# Designing a nanobody against a bacterial DUF2203 family protein

The target is a DUF2203 family protein from bacteria, possibly a single domain of it: MPRRHFTPKQANRTLPLVRRIAADILAAGDELRSLGETPPAESVQALRQRIRDLMDELESIGCSWRDWDFETGLVDFPARIDGRPVLLCWRSDEETITWYHTPEGGYAARRPIPADLL

The starting nanobody, numbered sequentially like the target: QVQLVESGGGLVQAGGSLRLSCAASGRTHLINQVGWFRQAQGKEREFVATIIYLVNKTYYTNSVKGRFTISRDDATNTVYLQMNSLKPEDTAIYYCAADTRLSLRPSSNAEEYDYWGQGTQVTVSS

The predicted pose of the binder on its target:
Amino acid sequence: MPRRHFTPKQANRTLPLVRRIAADILAAGDELRSLGETPPAESVQALRQRIRDLMDELESIGCSWRDWDFETGLVDFPARIDGRPVLLCWRSDEETITWYHTPEGGYAARRPIPADLL
Amino acid sequence: QVQLVESGGGLVQAGGSLRLSCAASGRTHLINQVGWFRQAQGKEREFVATIIYLVNKTYYTNSVKGRFTISRDDATNTVYLQMNSLKPEDTAIYYCAADTRLSLRPSSNAEEYDYWGQGTQVTVSS
């Protein structure tokens, strides 16, 4: 079943919602790391479940969480540029989505989205 | 702060099965990843499998894929390694280890695990 594809404009229109979800993931991660010596087991389980639910919410929108260490927040959006499948790449400290990369190249190989597509 | 105890090892004939258990106690809420490692006599400790709690995702070394399954039971704070189609080369002491860092990265590096069990012997006769 093909995944939803975004144009850069569609991804940027979705960004206010995605930004809130990403911020909530990072906040829950921060809270989990800051727990004291003997937190209730239910509190740990609830925070882990909240992170999973938030990541699932991103998937339901059609994008994916890619920040493995829960530090900055990195989200990929499936797209096509020049007929080729790519991932639009957004880091949560960036104002808008302006980068993309091939699935194989990853974050390190990201390139600017052509301005006429923004 | 976290204690791990392995059990379930023993002697089994080639082609047989064993299930190892890694029971965690203490501050088990800190655990985000549990890995299994093994060490055959005269060889270096090697990675077998790991499970990341946050996303419930599993990873395996190539030589055990399709034969071994790692799983966990949150109610009992226990991680299992189901070993099927055992071979003599699977003979080793098996260790479970725990990592408390919040991460989605699977770790095959023993140095990244801070808590270790005492090990349980698995012997597969030909």

All structures and outcomes here are computed, and none has been checked by experiment.

## The helical face and neighboring loops

The first candidate pairs L54Y in CDR2 with L104I in CDR3, and is expected to reduce affinity sharply. Tyr54 still lies against the target's Arg48 and Ile51 but trades Phe70 for Met55. Ile104 gives up leucine's packing on the target's Trp68 and Phe70 and its backbone hydrogen bond with Trp68. The pose shifts, and either replacement could be responsible.

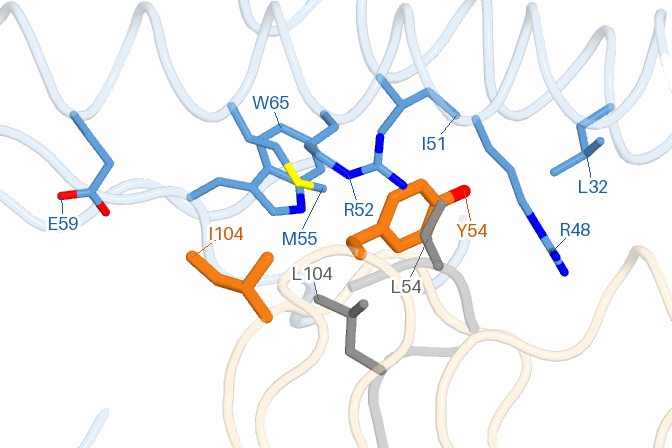
L54Y/L104I, with old side chains gray, new ones orange, and target residues including Arg48, Ile51 and Met55 blue. Dashes in these pictures mark polar contacts in a single prediction; the discussion ignores those that don't recur across predictions.

H29G/L54E, in CDR1 and CDR2, is far less likely to bind, by the model, which finds no reliable arrangement. Glycine removes the side chain that rested on the target's Pro39 and Val44, while glutamate brings charge to a spot beside its nonpolar Ile51 and Phe70. The two effects cannot be separated.

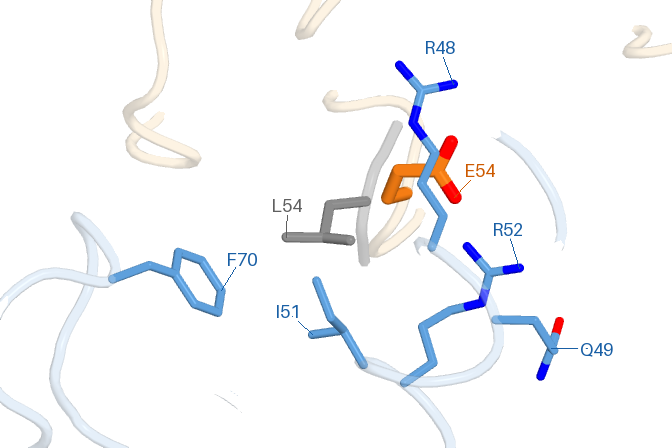
L54E overlaid on the earlier pose, near the target's Arg48, Ile51, Arg52 and Phe70.

S103D in CDR3 brings a large predicted loss. Ser103 hydrogen-bonds to the target's Asp69, whereas the variant has no dependable placement. Aspartate would set one negative charge against another, a likely explanation.

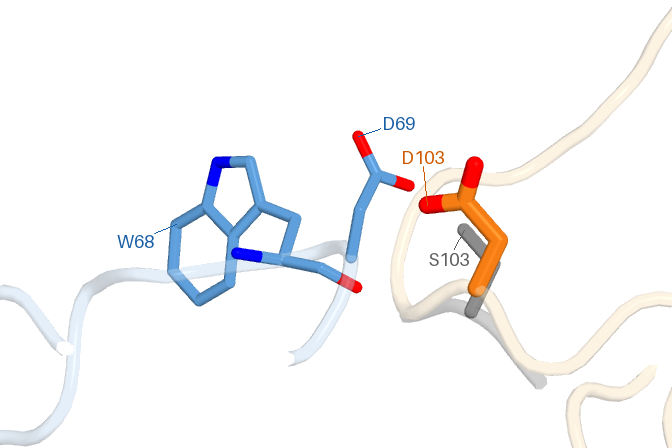
S103D overlaid on the earlier pose, beside the target's Trp68 and Asp69.

With Y53F in CDR2, the prediction is essentially unchanged, and the starting nanobody remains the working design. Tyr53 only grazes the target's Arg48 and Arg52, while Phe53 settles against Arg48. The tyrosine hydroxyl seems to contribute little.

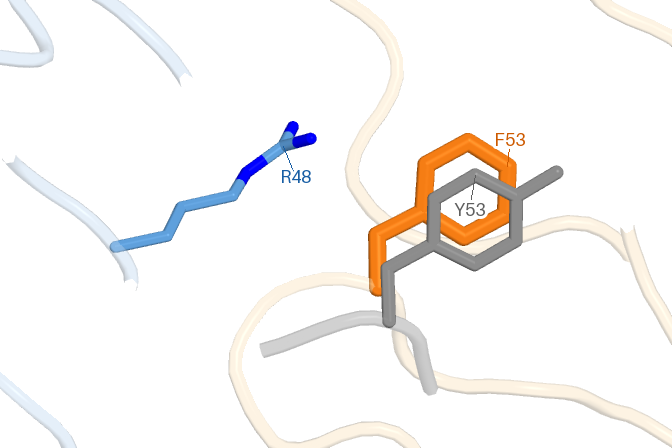
Y53F beside the target's Arg48.

The CDR3 pair L102F/R105L comes out far behind in the prediction, without a trustworthy pose. Leu102 normally nestles among the target's Gly29, Leu32, Arg33 and Phe70, where a ring may be too bulky. Leucine at 105 also cannot reproduce arginine's salt bridge to the target's Asp69, so both are suspects.

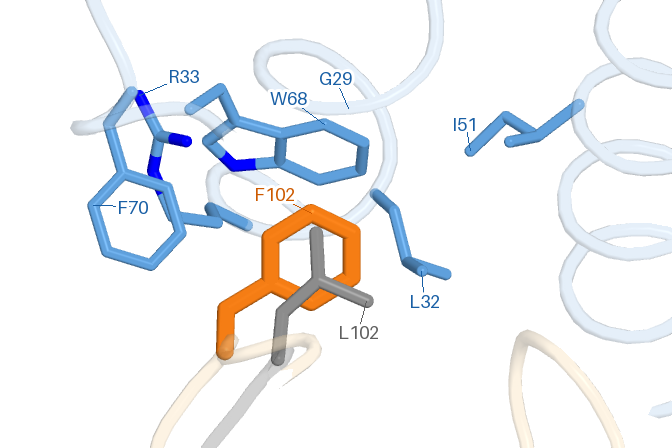
L102F among the target's Gly29, Leu32, Arg33 and Phe70.

I31V/L104F is predicted to bind worse. In CDR1, Val31 keeps isoleucine's backbone hydrogen bond to the target's Arg48. Phe104, however, only brushes the target's Trp68, losing leucine's backbone bond there and its packing on Phe70. That makes position 104 the likelier cause.

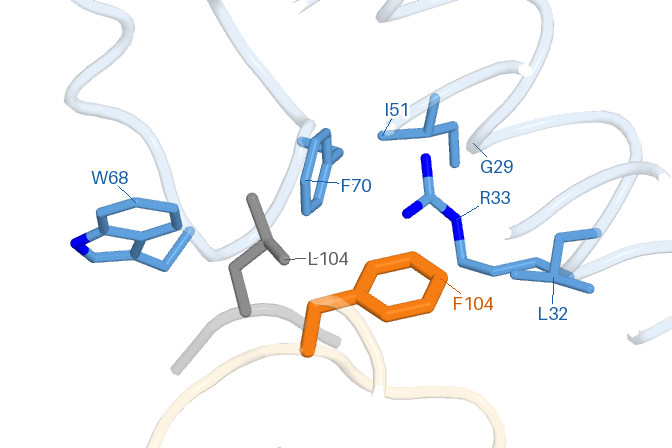
L104F near the target's Trp68 and Phe70, with the old binder overlaid on the new pose.

L54F alone is expected to reduce affinity greatly, and yields no convincing complex. Leu54 fits against the target's Arg48, Ile51 and Phe70, and its backbone bonds to Arg52. Phenylalanine is also hydrophobic, so size and shape probably matter here.

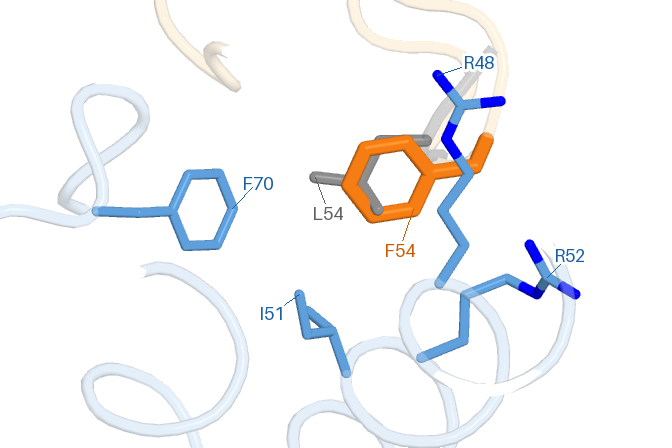
L54F near the target's Arg48, Ile51, Arg52 and Phe70.

On its own, I31V leaves predicted binding about level and is not adopted. The bond to the target's Arg48 uses the backbone, so it survives the shorter side chain. This supports L104F as the source of that pair's loss.

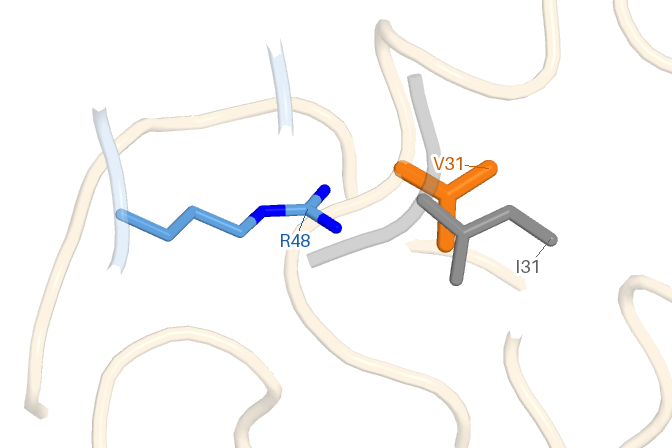
I31V with the target's Arg48.

For L54K, the model gives a much lower likelihood of binding and no settled pose. Lysine replaces leucine's branched, nonpolar surface with a positively charged chain near the target's Arg48 and Arg52. Repulsion and poorer packing could both contribute.

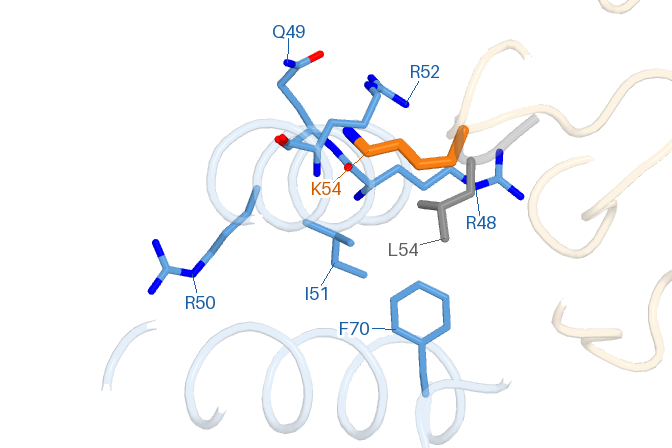
L54K overlaid on the earlier pose, near the target's Arg48, Ile51, Arg52 and Phe70.

## CDR3 and the target's Trp68 loop

L104W is a predicted gain and becomes the working design. Tryptophan preserves leucine's contacts with the target's Trp68 and Phe70, adds packing on Met55 and Trp65, and hydrogen-bonds to the backbone of Asp67. This apparently outweighs the loss of the binder's Arg105 salt bridge to the target's Asp69. Since phenylalanine did not help, the indole's reach and hydrogen-bonding NH may matter more than aromaticity alone.

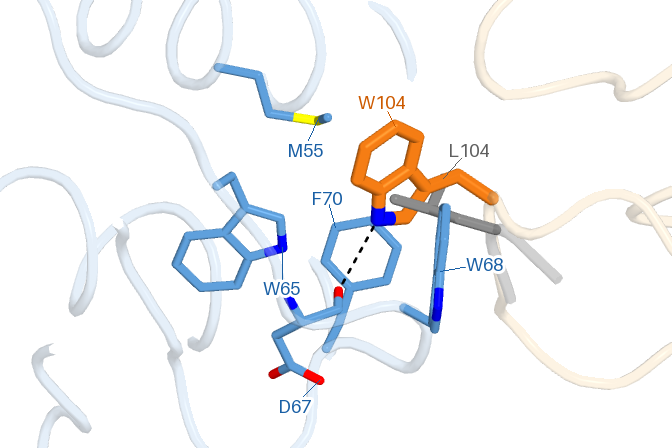
L104W among the target's Met55, Trp65, Asp67, Trp68 and Phe70.

## CDR1, CDR2 and the stretch from Gly36 to Arg52

Added to that design, I31L/A110P is expected to enhance affinity, and both replacements are carried forward. Leu31 makes the same backbone bond to the target's Arg48 as isoleucine, and CDR3 position 110 has no lasting target contact as alanine or proline. The contacts do not explain the gain. Proline might stiffen the loop, but neither change is tested alone.

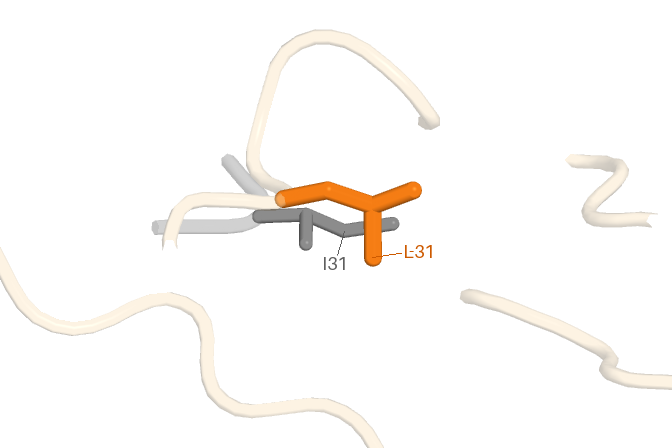
I31L, with no target residue near enough to draw.

H29A comes out ahead in the prediction and joins the working design. By now His29 hydrogen-bonds to the target's backbone at Gly36 and Glu37 and leans on Glu37 and Pro39. Alanine drops those bonds and sits against Pro39 and Ala41, while the binder's Leu30 gains packing on the target's Pro39 and Val44. The smaller side chain may let CDR1 seat more closely.

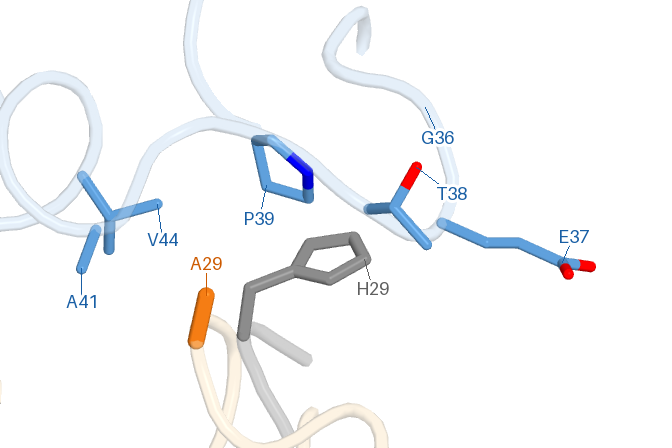
H29A beside the target's Gly36, Glu37, Pro39, Ala41 and Val44.

Y53F, tried in this new background, makes no real difference to predicted binding, so tyrosine stays. Either residue bonds to the target's Arg52 through its backbone, which needs no side-chain hydroxyl.

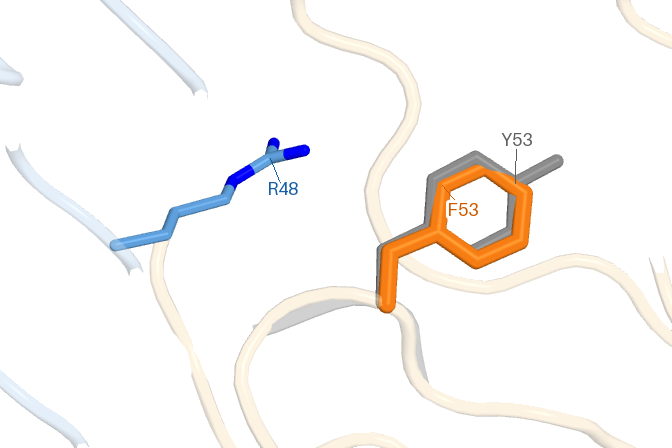
Y53F near the target's Arg48.

L31Q is predicted to bind much worse. Gln31 retains the backbone bond to the target's Arg48, but its neighbors suffer: the binder's Leu30 loses its hold on the target's Val44 and Arg48, and Arg27 loses its salt bridge to the target's Glu37. Isoleucine, valine and leucine are all tolerated at 31, suggesting that a nonpolar side chain helps shape CDR1.

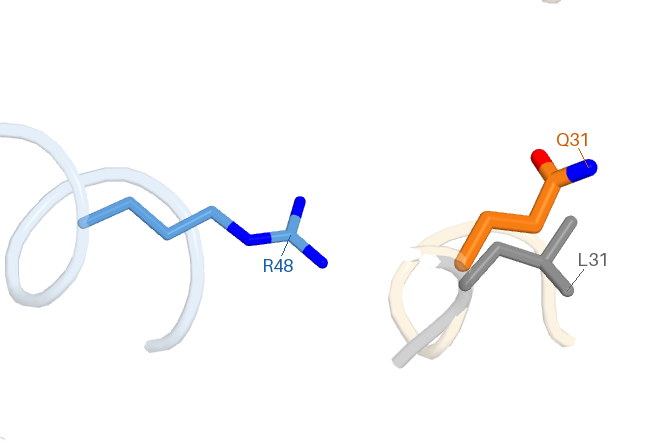
L31Q with the target's Arg48.

L30E produces a steep predicted loss, and the model cannot place the nanobody with confidence. Leu30 covers the target's Pro39 and Val44 and bonds to Arg48 through its backbone. A carboxylate probably suits this nonpolar patch poorly, particularly with the target's Glu37 nearby.

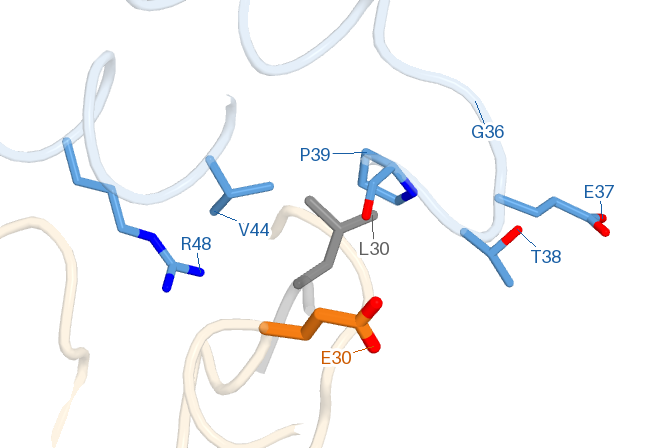
L30E overlaid on the earlier pose, near the target's Glu37, Pro39, Val44 and Arg48.

## Around the target's Phe70, Met55 and Arg66

By the model, L102Y is far less likely to bind. Tyr102 still touches the target's Leu32 and Arg33 and finds a hydrogen bond to Glu71, but leaves leucine's contacts with Gly29 and Phe70 behind. The nanobody moves, and its Arg27 parts from the target's Glu37. As suspected with phenylalanine, the site seems too tight for a ring.

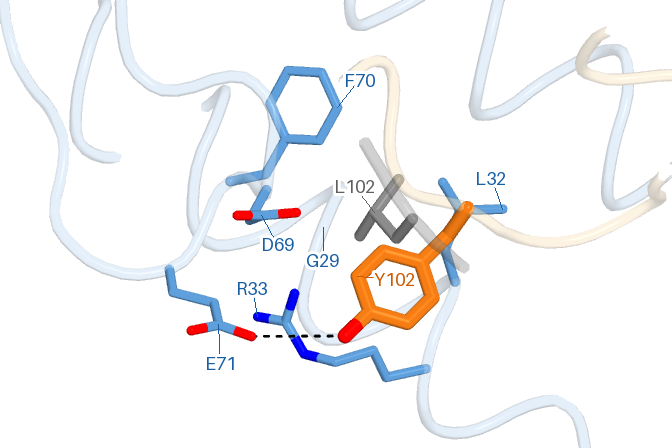
L102Y among the target's Gly29, Leu32, Arg33, Phe70 and Glu71.

N56E/W104R falls well behind in the prediction. In CDR2, Asn56 rests on the target's Arg52, but Glu56 makes no stable contact despite its complementary charge. Arg104 retains only the target's Met55, giving up tryptophan's aromatic neighbors and hydrogen bonds. That loss looks the more serious, though the pairing leaves it unproven.

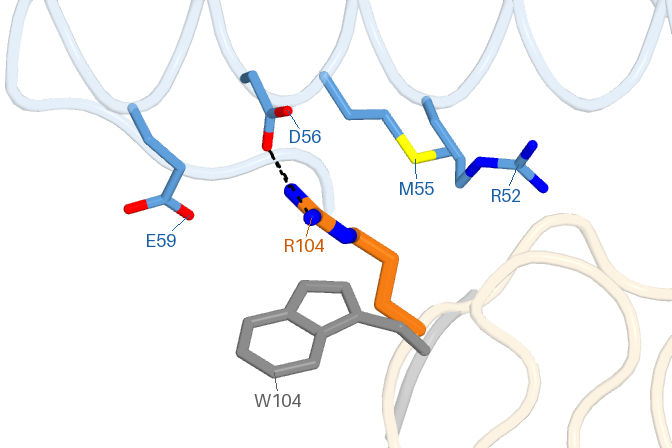
W104R near the target's Arg52, Met55, Asp56 and Glu59, with the old binder overlaid on the new pose.

R105D is expected to weaken binding considerably. Arg105 lies against the target's Trp68, whereas Asp105 forms a salt bridge with Arg66 instead. The pose shifts, and CDR1 loses contacts with the target's Glu37, Thr38 and Pro39. The new charge pair apparently cannot make up for the disrupted packing.

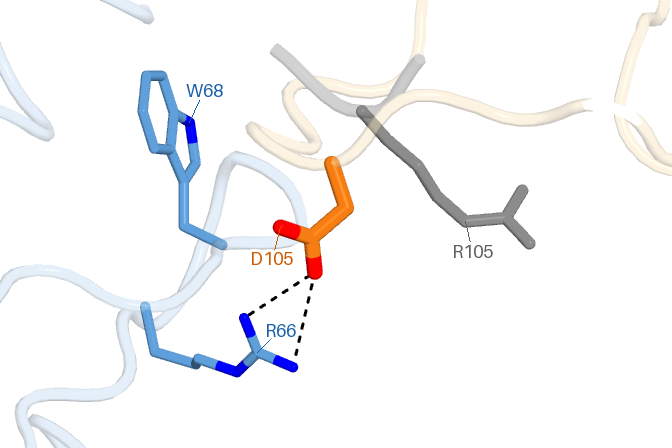
R105D beside the target's Arg66 and Trp68.

## What the target wants from a binder

The best design carries H29A/I31L/L104W/A110P. It comes out far ahead of the starting nanobody in the prediction, with a confidently modelled interface.

Its sequence: QVQLVESGGGLVQAGGSLRLSCAASGRTALLNQVGWFRQAQGKEREFVATIIYLVNKTYYTNSVKGRFTISRDDATNTVYLQMNSLKPEDTAIYYCAADTRLSWRPSSNPEEYDYWGQGTQVTVSS

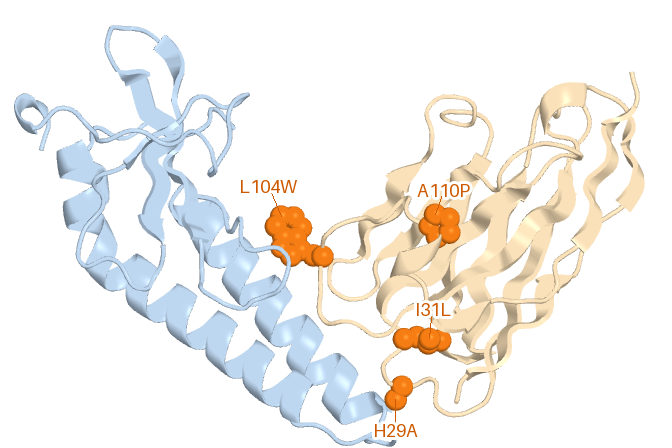
The final complex, with the target pale blue, the binder pale orange, and the side chains at H29A/I31L/L104W/A110P as orange spheres.

The predictions favor well-fitted hydrophobic side chains supported by backbone hydrogen bonds. In CDR3, that means tryptophan at 104, spanning the target's Met55, Trp65, Trp68 and Phe70, and leucine at 102, between its Gly29, Leu32, Arg33 and Phe70. Ser103 supplies a hydrogen bond to the target's Asp69, and Arg105 a long side chain to lie on its Trp68. Pro110 may help indirectly, though its share is unknown.

In CDR2, the model prefers leucine at 54, against the target's Arg48, Ile51 and Phe70, and accepts tyrosine or phenylalanine at 53. CDR1 does best with a small alanine at 29, leucine at 30 on the target's Pro39 and Val44, and an aliphatic residue at 31, with Arg27 pairing with the target's Glu37.

The predictions argue against rings at binder positions 54 and 102, charge at 54, acidic residues at 30, 103 and 105, and polar glutamine at 31. A new hydrogen bond or salt bridge is not expected to pay off when it displaces the surrounding packing.